# Mutating a nanobody against a Kineococcus acetyltransferase

The target is an acetyltransferase (GNAT) family protein from Kineococcus.

Target sequence: MIVRAMAPGDALAVAEFQTRTWDECYADLVPRAYLDAQRVPERFARWSRTLRTGARGCALAEVGGVVVGAVSWVPGELKSLYVAAGHRGSGVADRLLEHAIGTSSSTLWVFRDNARARRFYARHRFSVVDGSERVDAGTGVPEVQMSRP

Starting nanobody, numbered sequentially: QVQLQESGGGLEQAGDSLRLSCAASGLSFSGADYGWFRQAPGKEREFVAYIEPDDTNTYYTNSVKGRFTISRDNAKNTVYLQMNSLKPEDTAVYYCARFDWFNGSPDDEVYVYWGQGTQVTVSS

A model of the two together, with the target as the first chain:
């Protein structure tokens, strides 16, 4: 398994990975209408812009040339972390999180009802910020903020 | 309101060239991103090529690199796909796509508008 920085040429492979992973892992967390509307073209466009502008730190994990995880962050905030269903519990998420933010203080937003993700972040010393619940504008789904000192 | 109309599809032999056009209307052309996608029978729609408002920022799927060229003419509100060295596996309905960006939180949102498609058939 290799963890490395993304380059602009990675945008399509990461979009395909994200689309597949959301279909597999987020079907019970977000409206079906959102999944149907957010396919490879939409995700490709967003990754391409992010990588071209340098708006975030971005890294991926690959096994045998196949993307199995992706992470993005800014100073003080983890923005996204996705791992393929077949690689859950294999340490991919742990390595991506360490690459992105190490042991630094950070915040993140996670779907309120994503128990797996919340347990993972709790193991990495994140706690829910009391009173933080909001509705994600894109999905319409409740989120909570988590933080670690 | 946004309308995309593809043209230029047809029946070709392997090794031939073909140029697809996509006329865009309904919104300002010059600020949008555009792309070409294709769908073969029984398969999912797949990415082919993408162009940003700056003509130097283009992207291609690996199977068409070096053979296909996307371009845009802002004066004519038209996007092109020059397809050289056609192969039977290029047979598909080709769709023009327009990508509109909207400010969002925490990230910008994107909507994709589709044309009706134009058939390209490549025989061996």
């Amino acid at each position: 398994m290799i963890v490395r920085a993304m380059a602009p040429g990675d945008a399509l492979a990461v979009a395909e990975f994200q689309t597949r992973t959301w279909d597999e892992c987020y079907a019970d967390l977000v409206p079906r209408a959102y999944l149907d509307a957010q396919r490879v073209p939409e995700r490709f466009a967003r990754w391409s812009r992010t990588l071209r502008t340098g708006a975030r730190g971005c890294a991926l994990a690959e096994v045998g040339g196949v993307v199995v995880g992706a992470v993005s962050w800014v100073p003080g905030e983890l923005k996204s972390l996705y791992v393929a269903a077949g690689h859950r519990g294999s340490g991919v998420a742990d390595r991506l999180l360490e690459h992105a933010i190490g042991t630094s203080s950070s915040t993140l937003w996670v779907f309120r009802d994503n128990a797996r993700a919340r347990r993972f972040y709790a193991r990495h010393r994140f706690s829910v910020v009391d009173g933080s619940e909001r509705v994600d504008a894109g999905t319409g789904v409740p989120e909570v903020q988590m933080s670690r000192p | 309101q946004v309308q995309l109309q593809e043209s230029g599809g047809g029946l070709e032999q392997a090794g031939d060239s073909l140029r697809l056009s996509c006329a865009a209307s309904g919104l300002s052309f010059s600020g949008a991103d555009y792309g070409w996608f294709r769908q073969a029978p029984g398969k999912e729609r797949e990415f082919v090529a993408y162009i940003e408002p700056d003509d130097t920022n283009t992207y291609y799927t690996n199977s068409v690199k070096g053979r296909f060229t996307i371009s845009r003419d802002n004066a004519k509100n038209t996007v092109y796909l020059q397809m050289n060295s056609l192969k039977p596996e290029d047979t598909a309905v080709y769709y023009c796509a327009r990508f509109d960006w909207f400010n969002g939180s925490p990230d910008d949102e994107v909507y994709v508008y589709w044309g009706q498609g134009t058939q390209v058939t490549v025989s061996s």

All structures and effects on binding described here are computed predictions, not measurements.

## 1. D108→Y

In the binder's CDR3, D108 forms a salt bridge with target R49. What happens when it becomes tyrosine?

Result: The candidate ranks worse, so the starting design remains the reference, the design to beat. No reliable pose is predicted, though losing the charge pair is a plausible cause.

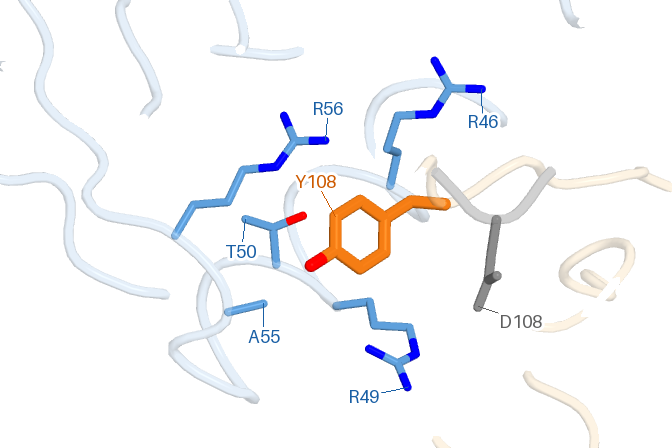
D108→Y near target R46, R49 and R56, with the old side chain gray, the new one orange and target residues blue. Each close-up shows one of several predicted models, with close polar atoms joined by dashes; a bond that most other predictions lack is treated as absent in the text.

## 2. W101→V + D108→Y

Binder W101, also in CDR3, lies against target A45, R46 and R49, while D108 pairs with R49. How does the same tyrosine fare alongside a valine at 101?

Result: The pair outperforms the start in silico and becomes the reference. V101 touches only R49, while Y108 rests against target R49 and T50, hydrogen-bonds to T53 and makes a backbone hydrogen bond with R46. Binder D33 gains a salt bridge to R49, and binder P106 a backbone hydrogen bond with target R56. Since tyrosine alone ranks worse, removing the bulky tryptophan may let the loop settle differently around R49.

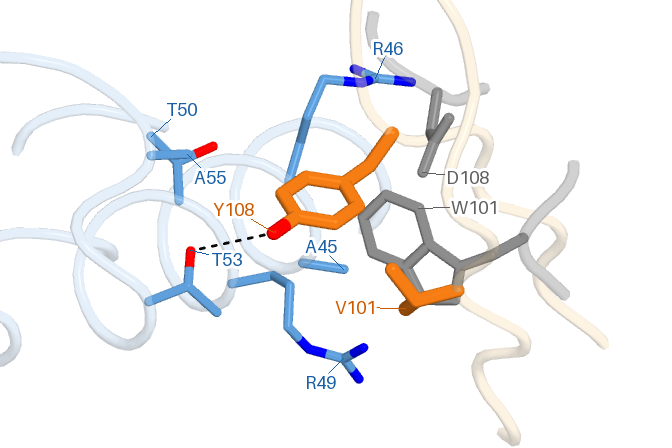
W101→V + D108→Y beside target A45, R46, R49, T50 and T53.

## 3. E52→L + Y108→H

In CDR2, binder E52 hydrogen-bonds to target S48 and forms a salt bridge with R52. Y108 contacts target R46, R49, T50 and T53. What do leucine and histidine do in their places?

Result: This is a far poorer predicted binder, with no dependable pose. Leucine cannot make the glutamate's polar contacts and histidine offers less surface than tyrosine, so either could be responsible.

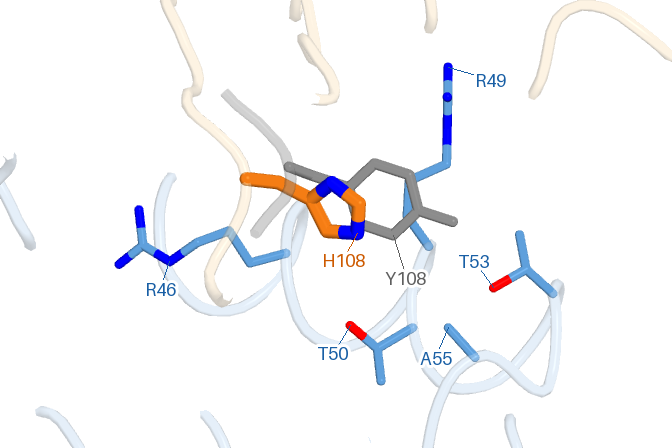
Y108→H with target R46, R49, T50 and T53.

## 4. F99→V

The ring of CDR3 residue F99 sits against target P41. Is a smaller hydrophobic side chain expected to help or hurt?

Result: It is expected to help greatly, and V99 joins the reference. The valine only grazes target A45. Binder E52 gains a salt bridge to target R49, while the hydrogen bonds from binder P106 and Y108 to target R56 and T53 disappear. The contacts do not readily explain so large a gain, but less bulk may let the surrounding surface fit better.

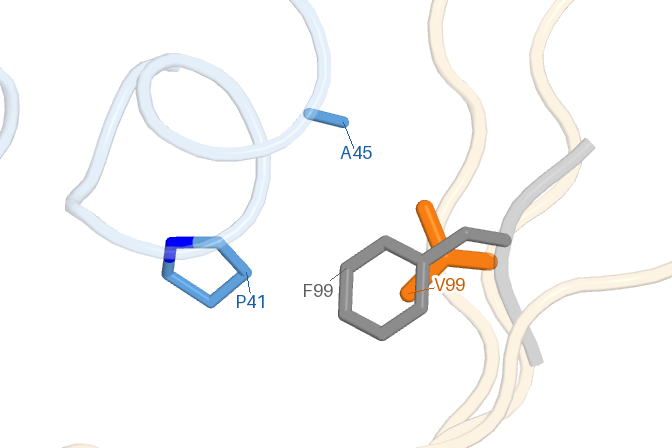
F99→V near target P41 and A45.

## 5. D33→L + Y59→F

D33 in CDR1 pairs with target R49, and Y59 in CDR2 touches target F44 and hydrogen-bonds to S48. How does the candidate rank without their polar groups?

Result: It ranks far worse and cannot be placed on the target with confidence. The new side chains can form neither the salt bridge nor the hydrogen bond, and either loss may matter.

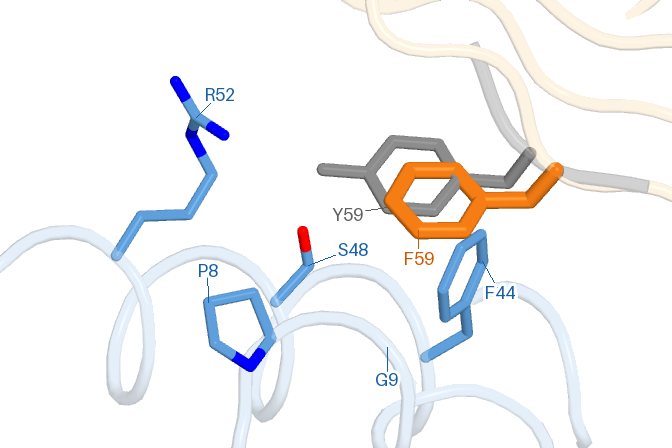
Y59→F beside target P8, F44, S48 and R52.

## 6. N57→E + V112→R

N57 in CDR2 only brushes target R52, while V112 in CDR3 rests against target E42. What follows from giving each the charge opposite to its neighbour's?

Result: The candidate underperforms badly in silico and has no convincing pose. Opposite charges need suitable geometry to pair. The long arginine may not fit where valine does, although its effect cannot be separated from the glutamate's.

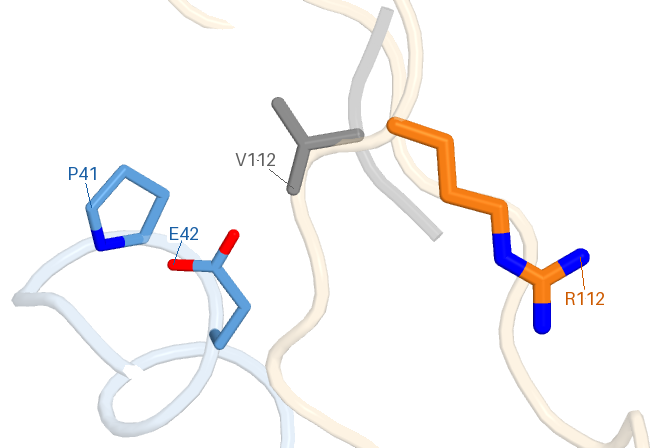
V112→R overlaid on the reference pose, near target P41 and E42.

## 7. Y59→R + Y108→A

Binder Y59 contacts target F44 and S48, and binder Y108 lies along target R46 and R49. What is the effect of replacing both tyrosines?

Result: Predicted binding is far poorer, and the pose is uncertain. Alanine gives up most of the packing surface at 108, and arginine brings positive charge toward an arginine-rich helix. Both could contribute.

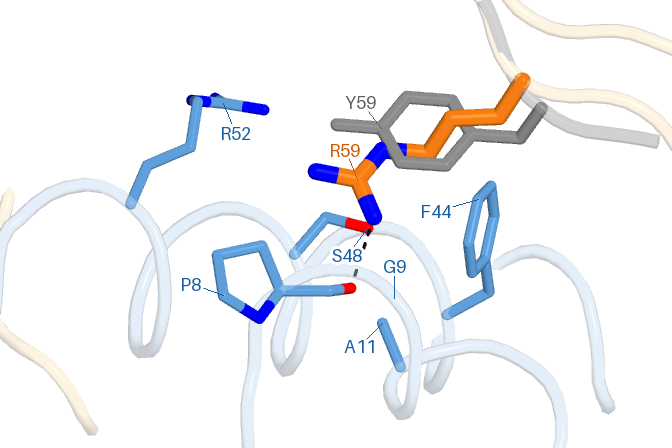
Y59→R with target P8, F44, S48 and R52.

## 8. P106→D + Y111→K

In CDR3, P106 has only a glancing contact with target R56, and Y111 has no lasting contact with the target. How do an aspartate and a lysine compare?

Result: They rank better, and both are carried into the reference. D106 forms a salt bridge with target K79 and a backbone hydrogen bond with R56, while K111 has no steady partner. This suggests that the acid suits its basic surroundings, but neither mutation is tested alone.

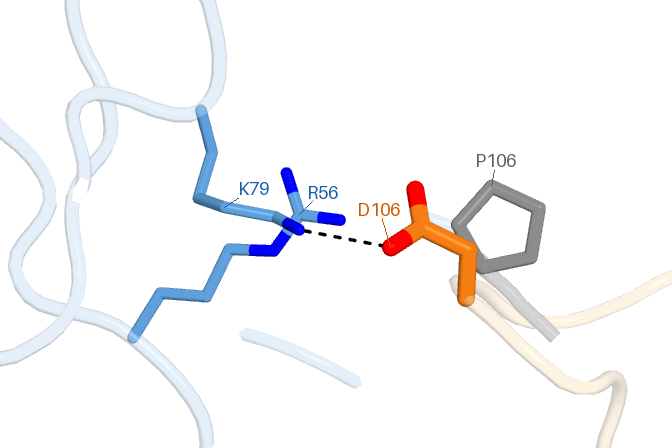
P106→D beside target R56 and K79.

## 9. N57→Q + Y108→E

Binder N57 lightly touches target R52, and Y108 leans on target R46 and R49. What happens with a longer amide at 57 and an acid at 108?

Result: The mutations are expected to hurt greatly, and no trustworthy pose emerges. These arginines may be better served by a ring to lie against than by another negative charge, though Q57 could share the blame.

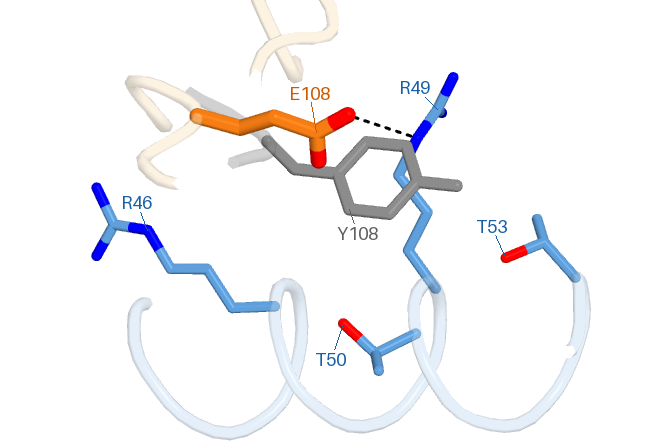
Y108→E near target R46, R49, T50 and T53.

## 10. D106→K + Y108→V

Binder D106 engages target R56 and K79, while Y108 covers target R46 and R49. Where does a charge reversal combined with a smaller side chain rank?

Result: It ranks far worse than the reference. V108 keeps the tyrosine's partners, albeit with a smaller side chain. K106 trades the aspartate's contacts for salt bridges with target D136 and E143, but lies close to target R134. That repulsion, the lost contacts or thinner packing at 108 may outweigh the new bridges.

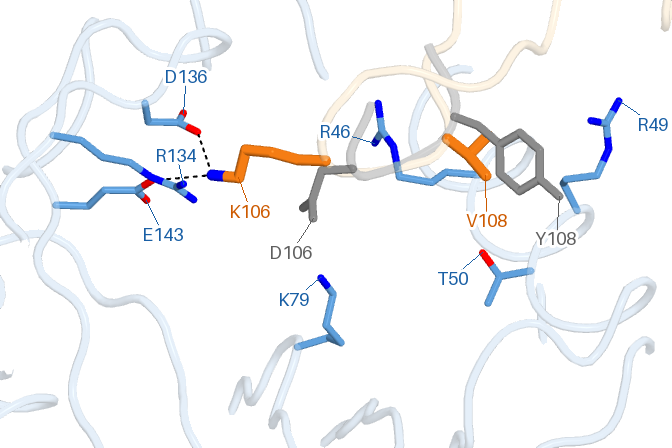
D106→K + Y108→V among target R46, R49, K79, R134, D136 and E143.

## 11. D33→W

Binder D33 makes a salt bridge with target R49. What does a large aromatic residue do here?

Result: Tryptophan makes a far poorer predicted binder. It presses against target S48, the salt bridge is gone, and binder E52 and Y59 both lose their hydrogen bonds to S48. Framework residue F47 also loses touch with target V40. The ring probably disrupts a polar network that a small acid supports.

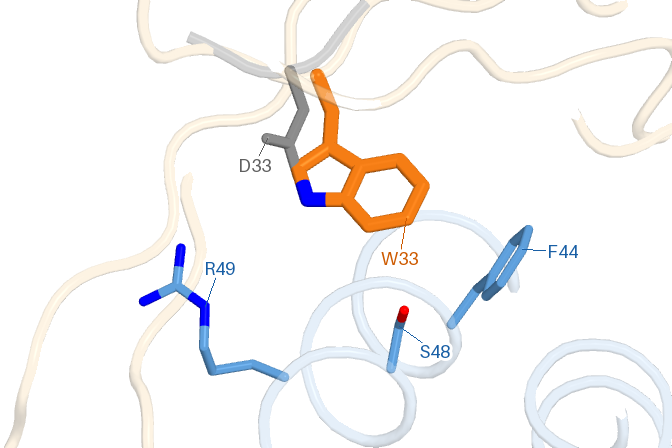
D33→W beside target F44, S48 and R49.

## 12. E52→H + D107→S

Binder E52 pairs with target R49 and R52 and hydrogen-bonds to S48, while D107 in CDR3 pairs with target R56. How do polar, largely uncharged replacements fare?

Result: They underperform the reference in silico. H52 hydrogen-bonds to S48 and R52 and lies against R52, S107 scarcely reaches R56, and binder Y108 adds contact with target T50. These contacts apparently do not make up for the salt bridges lost across the two positions.

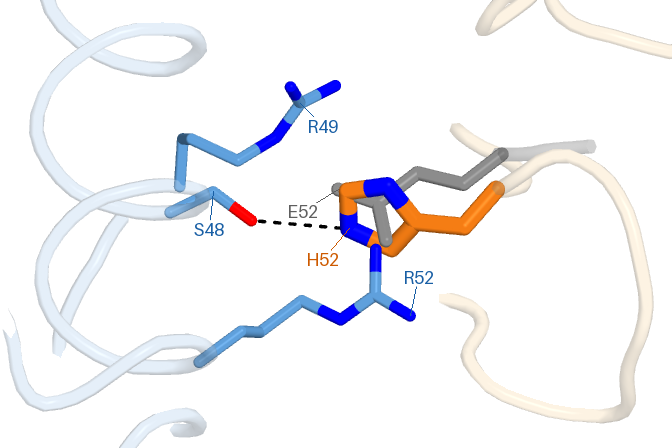
E52→H with target S48, R49 and R52.

## 13. V110→H

V110 in CDR3 nestles among target E42, A45 and R46. Is histidine expected to help or hurt?

Result: It is expected to hurt severely, leaving no well-defined pose. A larger, more polar ring probably fits poorly in the space that valine occupies against the helix.

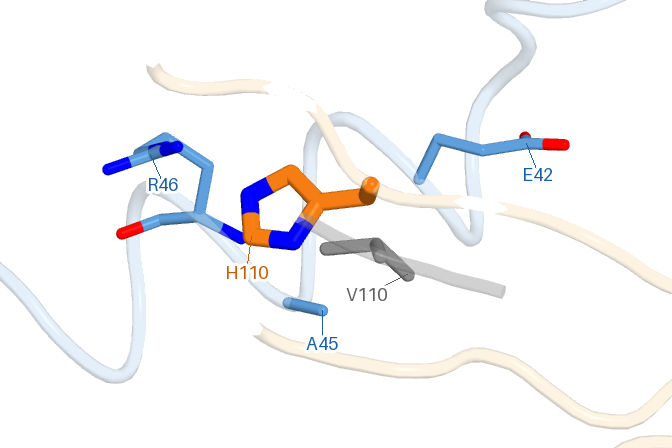
V110→H among target E42, A45 and R46.

## 14. D33→T + Y108→R

Binder D33 and Y108 both meet target R49, one by charge and the other by packing, and Y108 also contacts target R46. What comes of threonine and arginine here?

Result: The candidate ranks far worse, and its placement is unresolved. Removing an acid and adding a positive charge near the target's arginines are both plausible causes.

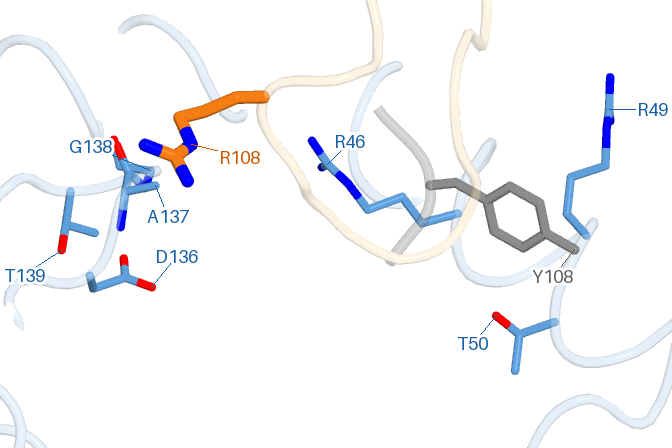
Y108→R overlaid on the reference pose, near target R46, R49, T50 and D136.

## 15. V110→S

Binder V110 makes packing contacts with target E42, A45 and R46. How does a small polar residue compare?

Result: Serine underperforms by a wide margin in silico. It hydrogen-bonds to R46 and the backbone of E42, and binder Y108 and V112 gain contacts with target T50 and P41, respectively. However, the valine's packing is lost, as is the backbone hydrogen bond between Y108 and R46. Together with the histidine result, this suggests that position 110 needs a compact nonpolar side chain.

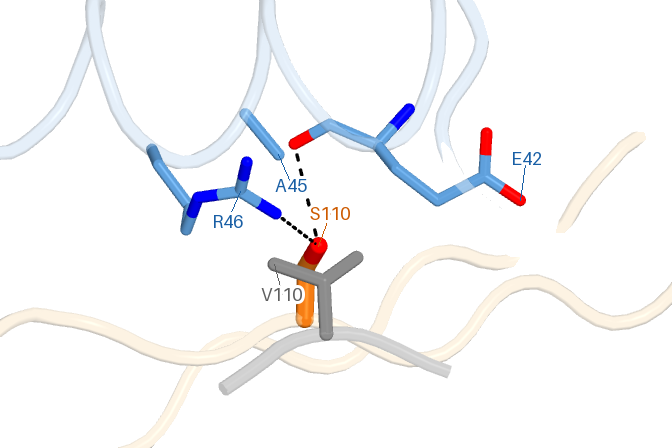
V110→S beside target E42, A45 and R46.

## What this target wants from a binder

The best design is candidate 8, which carries F99→V + W101→V + P106→D + D108→Y + Y111→K. It ranks far better than the start, and its interface is predicted with confidence.

Final sequence: QVQLQESGGGLEQAGDSLRLSCAASGLSFSGADYGWFRQAPGKEREFVAYIEPDDTNTYYTNSVKGRFTISRDNAKNTVYLQMNSLKPEDTAVYYCARVDVFNGSDDYEVKVYWGQGTQVTVSS

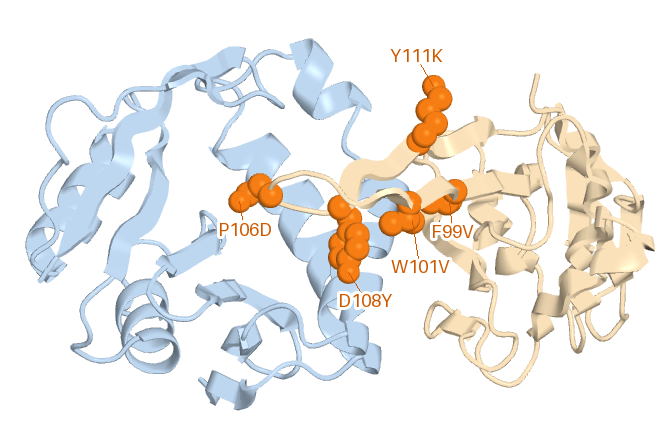
The whole final complex, with the target pale blue, the binder pale orange and the side chains that differ from the start as orange spheres.

The predictions favor acids facing the target's basic residues: binder D33 and E52 at target R49, E52 also at R52, D107 at R56 and D106 at K79. Binder E52 and Y59 add hydrogen bonds to target S48. Next to this polar network, aromatic residues supply the packing, with binder F37 and W114 on target P41, and binder F47, Y50 and Y59 around target F44. Of these aromatics, only Y59 is ever mutated.

In CDR3, the predictions favor compact valines at 99, 101, 110 and 112, with the clearest evidence at 99 and 110. Tyrosine at 108 lies well against target R46 and R49, but it ranks worse than aspartate while W101 is present.

The changes to avoid are removing the interface acids, crowding target S48, and putting a polar or bulkier residue at binder position 110. Replacing binder Y59 or Y108 also looks unfavorable, although that evidence comes only from paired mutations. A new hydrogen bond or salt bridge does not ensure a better predicted binder when it comes at the cost of existing contacts.